Side-chain replacements in a minibinder for a DUF86 protein

The target is a DUF86 domain-containing protein from Pseudomonadota: MSRDALTLREYVDHVITAIGRIARYTDGLDEAAFGDDELVQDAVIRNIEVIGEACRNIRRYFPAFVARHPEVPFQSRVRDAQRAFAWLP

The starting binder has 91 residues: MSARELSPEERARRREILERRLGPEGAEFFSASFEALRQMDDLVKRIKQRRSANDSDSDDGIDVADLITLLQYYADLEVLALLIARAIASR

Predicted complex (target, then binder):
């Protein structure tokens, strides 16, 4: 069965592009203005999801590369952050 | 000409709201994560330029050091997304 997945380079390019979009969408905003702008917030969240999906695919399709580089944080940190901020309402 | 700017008074009020929703530590983390976002555009541009320059035929353009740098920022962005979702849910 042929692979339907992208190359490792292509998944990395998705990460780079998504981070670049987040940087552009937030350009010129301070944190208070960002916190009040639901449209920009949604766009940022969507691109964070793109990064997460690319990282999941890298783990799925390139496990040898991931195993060789345990210092690269391909794993989602959302659950660790939720535990660290459990005291938040 | 800036597209949207808030007055100093409105910025201070929105910051107080953020601190009440997330607590002082959560608000500080939000601000630090947001400042990291502002530094990312230059980093991404430099990485893209390096990859486009085809300075190496030794690999497919994968630089592990660049991945570490990018994904360390992504880890902060995931936490930022959680904080945003909680702030929206509190509205």

The site is mostly helical. Target V12, I16, I19, F34, I45 and I48 offer hydrophobic surface, with charged residues such as R9, D13, D30, D36 and E38 alongside. The binder lays its second and third helices across this surface, while its first helix meets the acidic stretch from target D30 to D36. All structures and outcomes here are computed, not measured. Each trial is compared with the parent, the best design up to that point.

Is predicted binding better after K48→R? Not better; it is about unchanged. Lysine in the binder's second helix rests against target I16. Arginine keeps the positive charge but gives up that contact and lies near target R24, a like charge. The parent keeps its lysine.

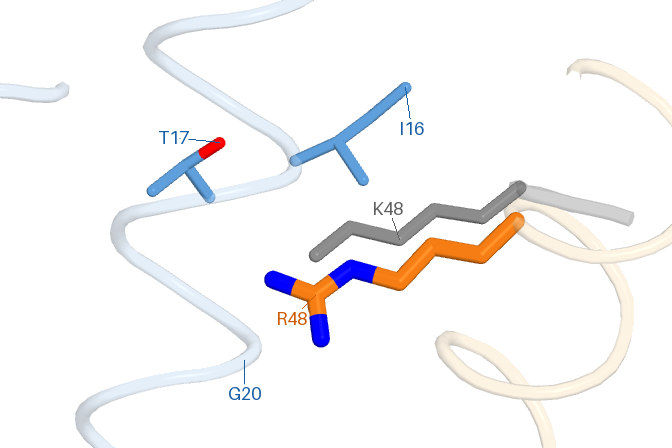
K48→R near target I16, T17 and G20, with the old side chain gray, the new one orange and target residues blue. Throughout, dashed lines are the polar contacts of just the one model drawn; a bond that most other predictions lack is treated as absent in the text.

What do R11→K and I88→L do to the interaction? Nothing notable; it is predicted to hold. In the first helix, R11 forms a salt bridge with target D30, whereas lysine finds no lasting partner. In the third, I88 only grazes target Q41 and D42, and leucine settles against target E38. Loss and gain may cancel, or both may be minor. Neither replacement is kept.

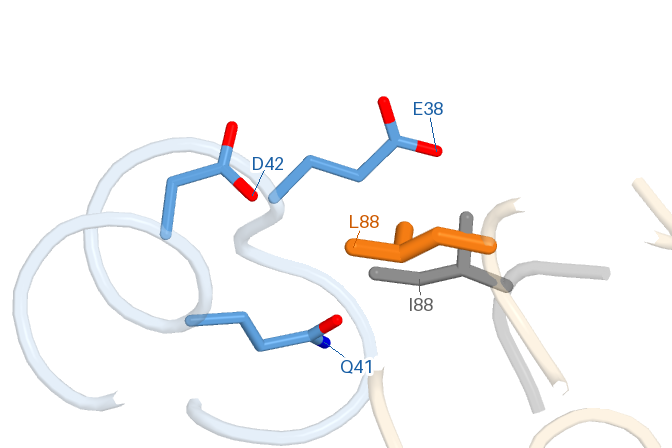
I88→L with target E38, Q41 and D42.

Would R14→A, I68→R and L82→R be a step backward? The prediction is more like standing still, though an uncertain one, since the variant cannot be placed reliably on the target. The replacements remove a first-helix salt bridge to target D36 and put charges at two third-helix positions, where I68 lies against target E71 and V72 and L82 skims target V78 and Q82. What the new side chains touch is unknown, and the parent stays.

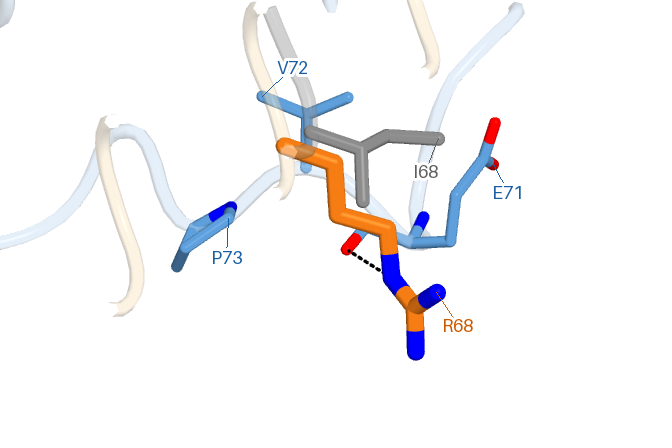
I68→R with target E71, V72 and P73.

Is the R51→F variant likely to gain or lose affinity? It is predicted to gain a great deal. In the second helix, R51 makes a salt bridge with target D13 but also sits close to the positive target R9. Phenylalanine lies against target R9, V12, D13 and I16, and its backbone hydrogen-bonds to R9. Removing the repulsion and covering hydrophobic surface probably outweigh the lost bridge. Binder L67 also picks up target V72 and F74. This becomes the parent.

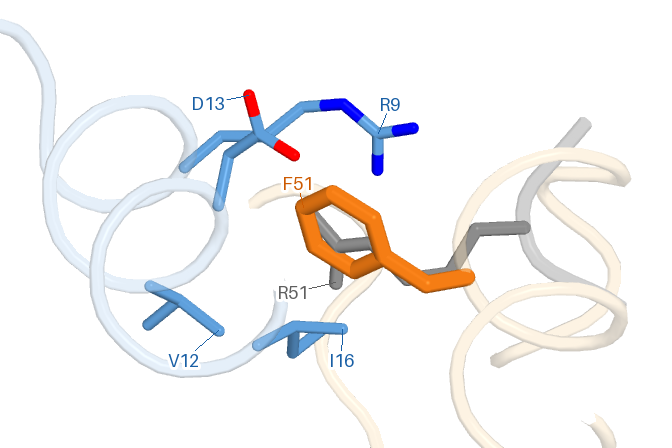
R51→F with target R9, V12, D13 and I16.

What is the verdict on F34→Y, V64→N and I68→A: tighter, looser or the same? Much looser, by prediction. In the parent, second-helix F34 nestles against target L29, D30, E31 and F34. In the third helix, V64 meets target H69, and I68 meets target E71 and V72. The variant has no dependable placement to inspect. Making these hydrophobic side chains more polar or smaller all at once may cost too much, but none can be blamed individually. All are dropped.

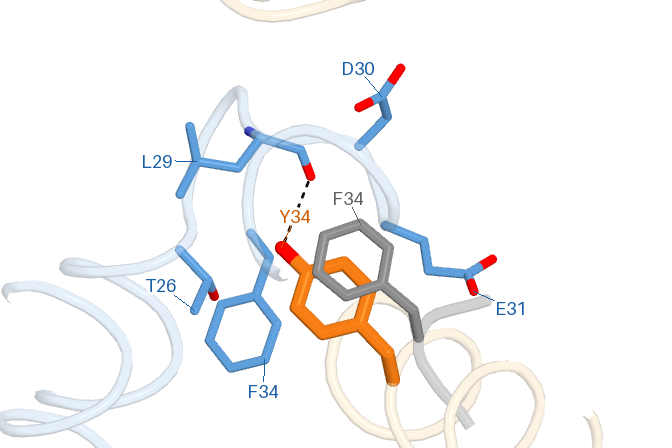
F34→Y with target T26, L29, D30, E31 and F34.

Does the variant with M40→A and D59→E bind less well than the parent? No, it is predicted to bind better. Alanine in the second helix gives up methionine's contact with target I19. In the loop that follows, glutamate does what aspartate did, touching target F65 and pairing with target R68. Binder contacts with target L88 and P89 also disappear, so the contacts do not explain the gain. Both replacements are carried forward.

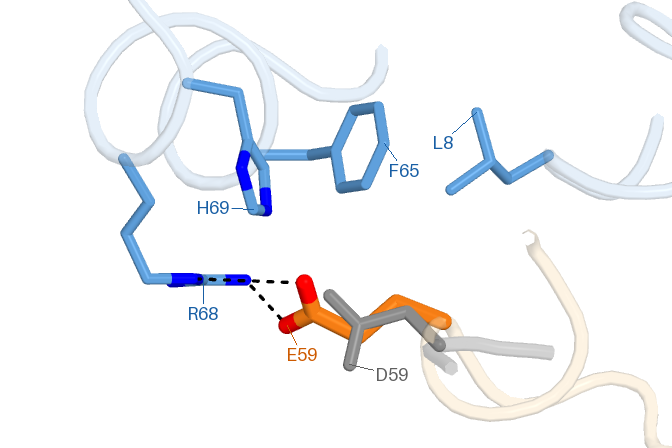
D59→E with target L8, F65, R68 and H69.

Is binding better after L6→V and R14→K? Not better; the prediction hardly moves. In the opening loop, the shorter valine keeps leucine's contact with target A33, loses target A32 and makes a backbone hydrogen bond to target D30. Lysine at 14 preserves arginine's salt bridge to target D36, suggesting that either positive side chain can fill that role. The parent is retained.

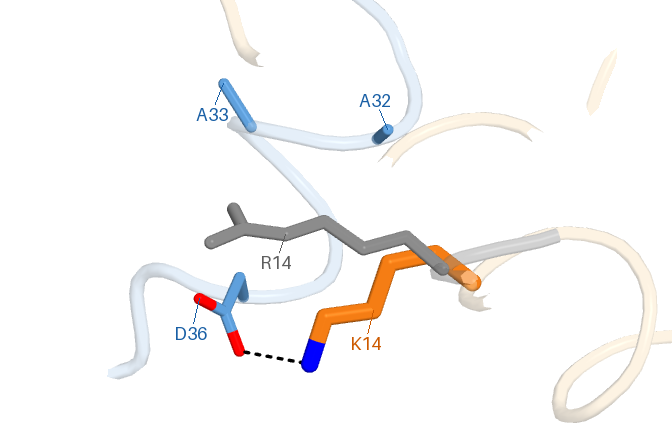
R14→K with target A32, A33 and D36.

What does F51→H do to the interaction? It loosens it in the prediction. Histidine still touches target R9, V12 and I16, keeps the backbone hydrogen bond to R9 and adds a hydrogen bond to target D13. But its ring is smaller and more polar. Since arginine also fares worse than phenylalanine here, this spot seems to value hydrophobic coverage over a polar partner for D13. Phenylalanine stays.

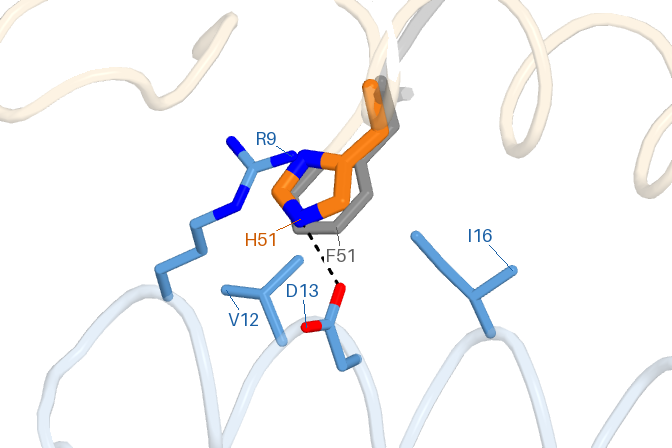
F51→H with target R9, V12, D13 and I16.

Would K48→R with I88→R be a step backward? No, it is a predicted step forward. Like the lysine before it, R48 touches target I16, and it adds a salt bridge to target D13 and a hydrogen bond to target T17. I88 has no consistent partner, while R88 pairs with target D42 and hydrogen-bonds to target Q41 and the backbone of E38.

Both arginines suit their acidic, polar surroundings. K48→R alone made no difference earlier, but that parent still had R51 paired with target D13, so the credit cannot be assigned to either replacement. Both join the parent.

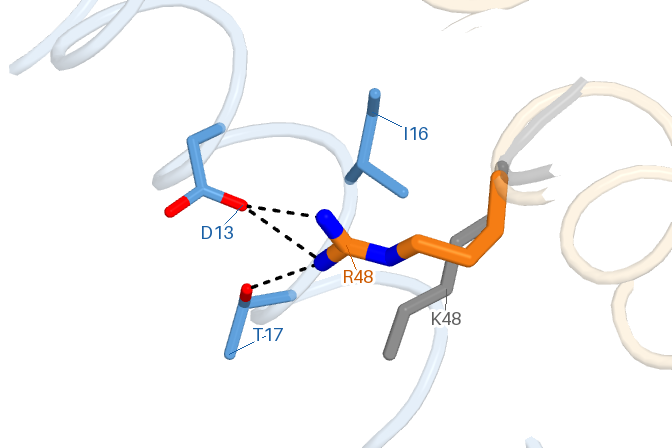
K48→R with target D13, I16 and T17.

Are E5→V, L6→K and I68→T likely to gain or lose affinity? Likely neither; predicted affinity holds. In the opening loop, valine weakens the contact that E5 makes with target D30. Lysine keeps leucine's contacts and adds a salt bridge to target D36, although binder R11 loses its bridge to target D30. The smaller threonine at 68 only brushes target E71, V72 and P73. These shifts may offset one another, and none is adopted.

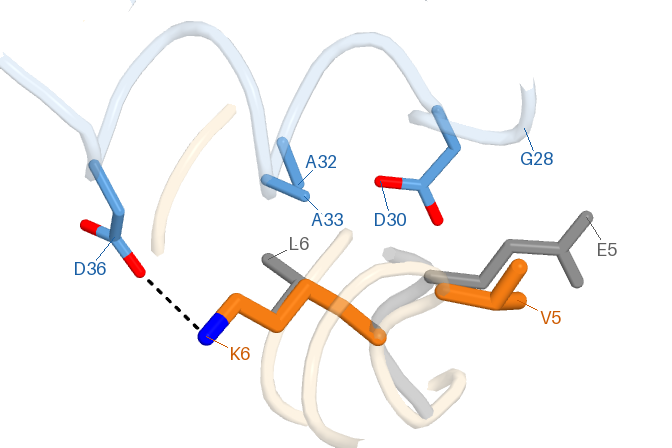
L6→K and E5→V with target G28, D30, A32, A33 and D36.

Is binding tighter, looser or the same with D41→P? The same, as modelled. Aspartate in the second helix hardly reaches target A23, while proline sits against it. Binder L37 and L70, meanwhile, lose touch with target I22 and I19. Proline tends to disturb helices, which may offset its closer fit. The parent keeps D41.

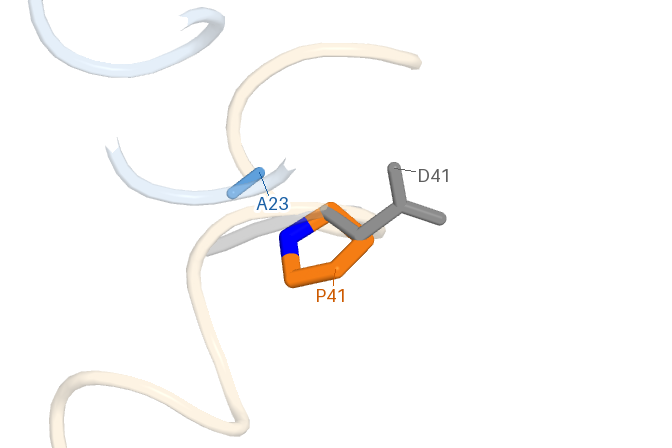
D41→P with target A23.

Does the variant with F29→L and Y73→F bind less well? No, it is expected to bind just as well. In the second helix, leucine loses the contact that F29 makes with target F85. In the third, phenylalanine meets target I19 as tyrosine does, so the hydroxyl appears unnecessary for that contact. The parent is unchanged.

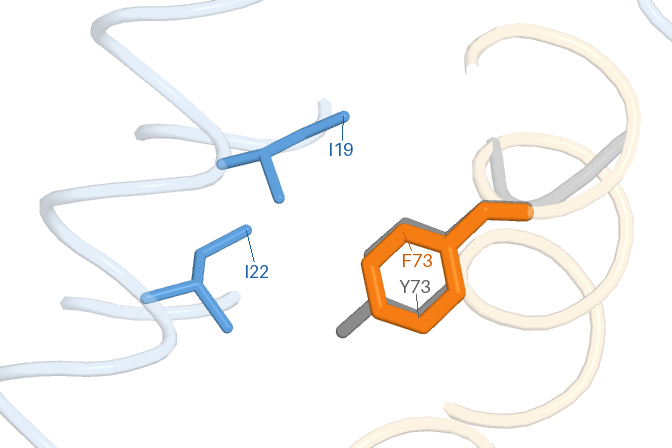
Y73→F with target I19 and I22.

Is predicted binding better after D55→P and V64→I? No, it is about level. Loop position 55 is at the fringe of target R9 with either side chain. Isoleucine at 64 keeps valine's contact with target H69, and its extra carbon reaches target F65, but a few contacts slip elsewhere, including that of binder I62 with target R9. The pair is set aside.

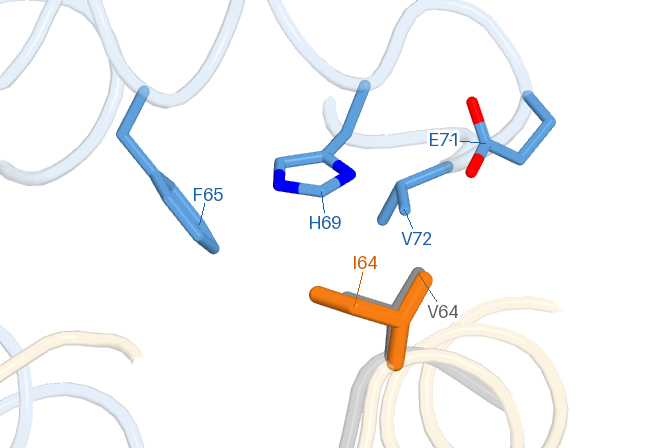
V64→I with target F65, H69, E71 and V72.

What do L6→K and I47→A do to the interaction? Little, according to the prediction. Lysine again adds a salt bridge to target D36 while keeping leucine's contacts with target A32 and A33. In the second helix, alanine is too short to cover target I16 as isoleucine does. A gain at one position may mask a loss at the other, and the parent stands.

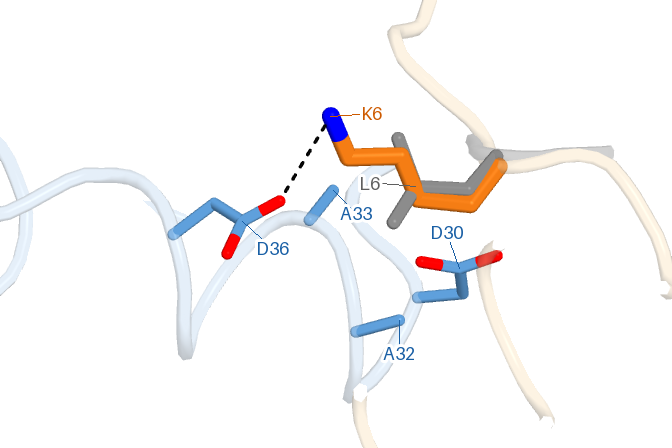
L6→K with target D30, A32, A33 and D36.

Would A3→E, R14→A and D55→E be a step backward? No, the computed result is closer to standing still. In the opening loop, A3 skims target L29 and A33, and glutamate finds no regular partner. Position 55 stays at the edge of target R9. Alanine at 14 still touches target A32 but loses the salt bridge to target D36. None of these is kept.

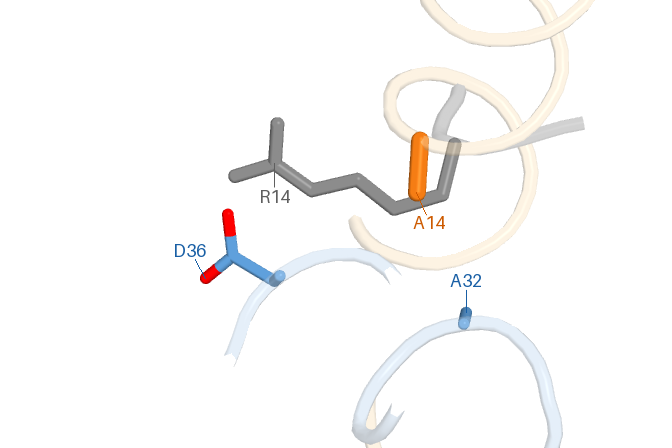
R14→A with target A32 and D36.

Is the I68→Y variant likely to gain or lose affinity? Neither, in the prediction. The larger ring retains isoleucine's contacts with target E71 and V72 and extends to target P73, while binder A75 and L83 lose target R77 and F85. There seems to be room for bulk beside this target loop, but little reward for it. I68 stays.

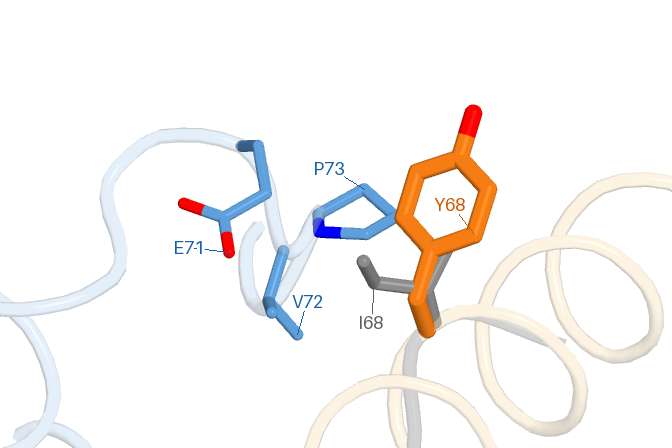
I68→Y with target E71, V72 and P73.

And the verdict on R14→A alone: tighter, looser or the same? It is predicted to be the same. Alanine keeps the contact with target A32 and forfeits the salt bridge to target D36, and binder R4 loses its hold on target Y25, D27 and L29. With no other replacement to compensate, this suggests that the bridge contributes little, perhaps because water competes for both charges. The parent keeps R14.

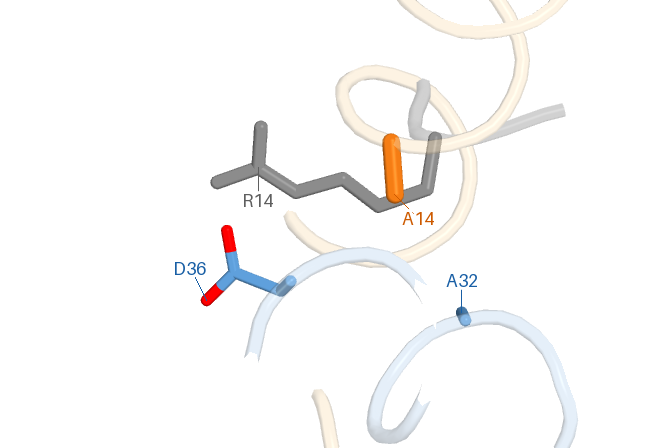
R14→A with target A32 and D36.

Does the variant with L6→K, V64→I and Q72→E bind less well than the parent? No, its predicted binding is better. Lysine adds the salt bridge to target D36 and lies against target D30 as well as A32 and A33. Isoleucine reaches target F65 in addition to H69. In the third helix, Q72 grazes target P73 and R77, and glutamate grazes only P73.

L6→K and V64→I have each appeared with other replacements without a gain, and E72 makes no substantial contact, so the source of the improvement is unclear. All three are carried forward.

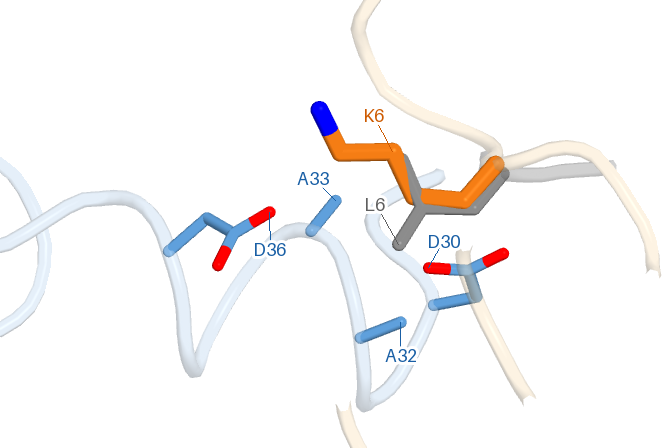
L6→K with target D30, A32, A33 and D36.

Is binding better after F34→Y, L43→F and I84→F? No, it is predicted to be worse. Tyrosine keeps phenylalanine's contacts and adds a hydrogen bond to the backbone of target L29. In the same helix, F43 meets target I19, which leucine scarcely reaches. In the third helix, F84 keeps isoleucine's contacts with target F34 and I45 but loses target Q41. Binder L37, A40 and L67 also lose partners, so the added bulk may disturb the fit, though no single replacement is isolated. The parent stays.

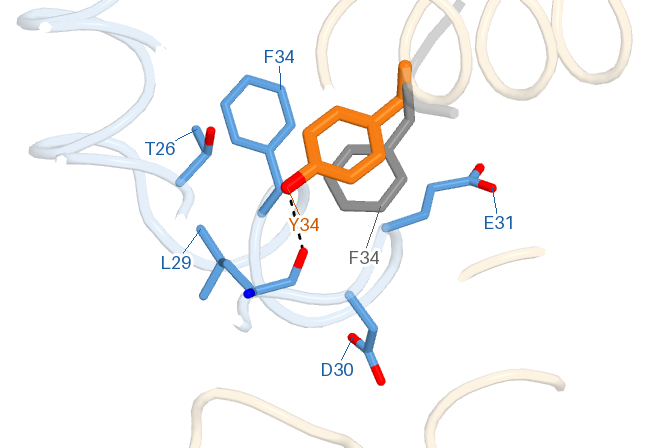
F34→Y with target T26, L29, D30, E31 and F34.

That parent is the best design overall. It carries L6→K, M40→A, K48→R, R51→F, D59→E, V64→I, Q72→E and I88→R, its modelled interface is confident, and it is predicted to bind far better than the starting design.

Its sequence is: MSAREKSPEERARRREILERRLGPEGAEFFSASFEALRQADDLVKRIRQRFSANDSDSEDGIDIADLITLLEYYADLEVLALLIARARASR

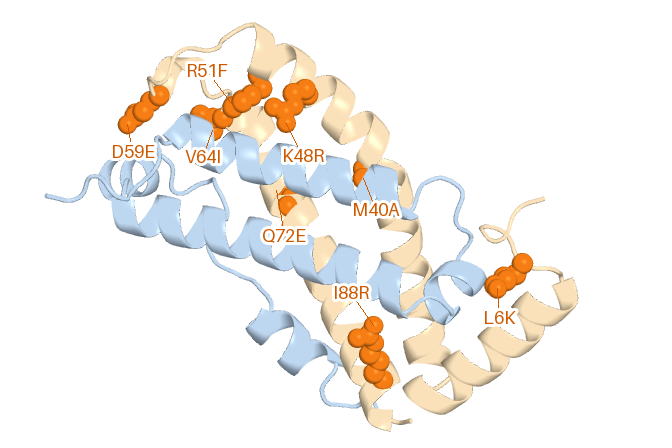
The whole final complex, with the target pale blue, the binder pale orange and side chains that differ from the start as orange spheres.

What the predictions favor most clearly is a hydrophobic ring at binder position 51, covering target V12 and I16 beside R9. Phenylalanine does better there than arginine or histidine, even though both of those bond to target D13. The rest of the modelled hydrophobic interface includes binder F30, F34 and I84 around target F34, binder I64 and L67 against target F65, and binder Y74 and L77 against target I48. Many of these positions are untested, so their importance is inferred from their contacts.

Around that core, the favored designs match the target's charges: arginine at binder 48 for target D13, arginine at 88 for target D42, lysine at 6 for target D36, and an acidic residue at 59 for target R68. These come from combined replacements, so their individual worth is uncertain. An extra salt bridge or hydrogen bond does not guarantee a predicted gain, and binder positions 14, 41 and 68 each tolerate a very different side chain.

The predictions argue against a positive or polar side chain at binder 51. They also suggest caution about making binder 34, 64 and 68 more polar or smaller together, or enlarging 34, 43 and 84 together. Both of those losing combinations contain F34→Y, which is never tested alone, so phenylalanine is the safer choice there.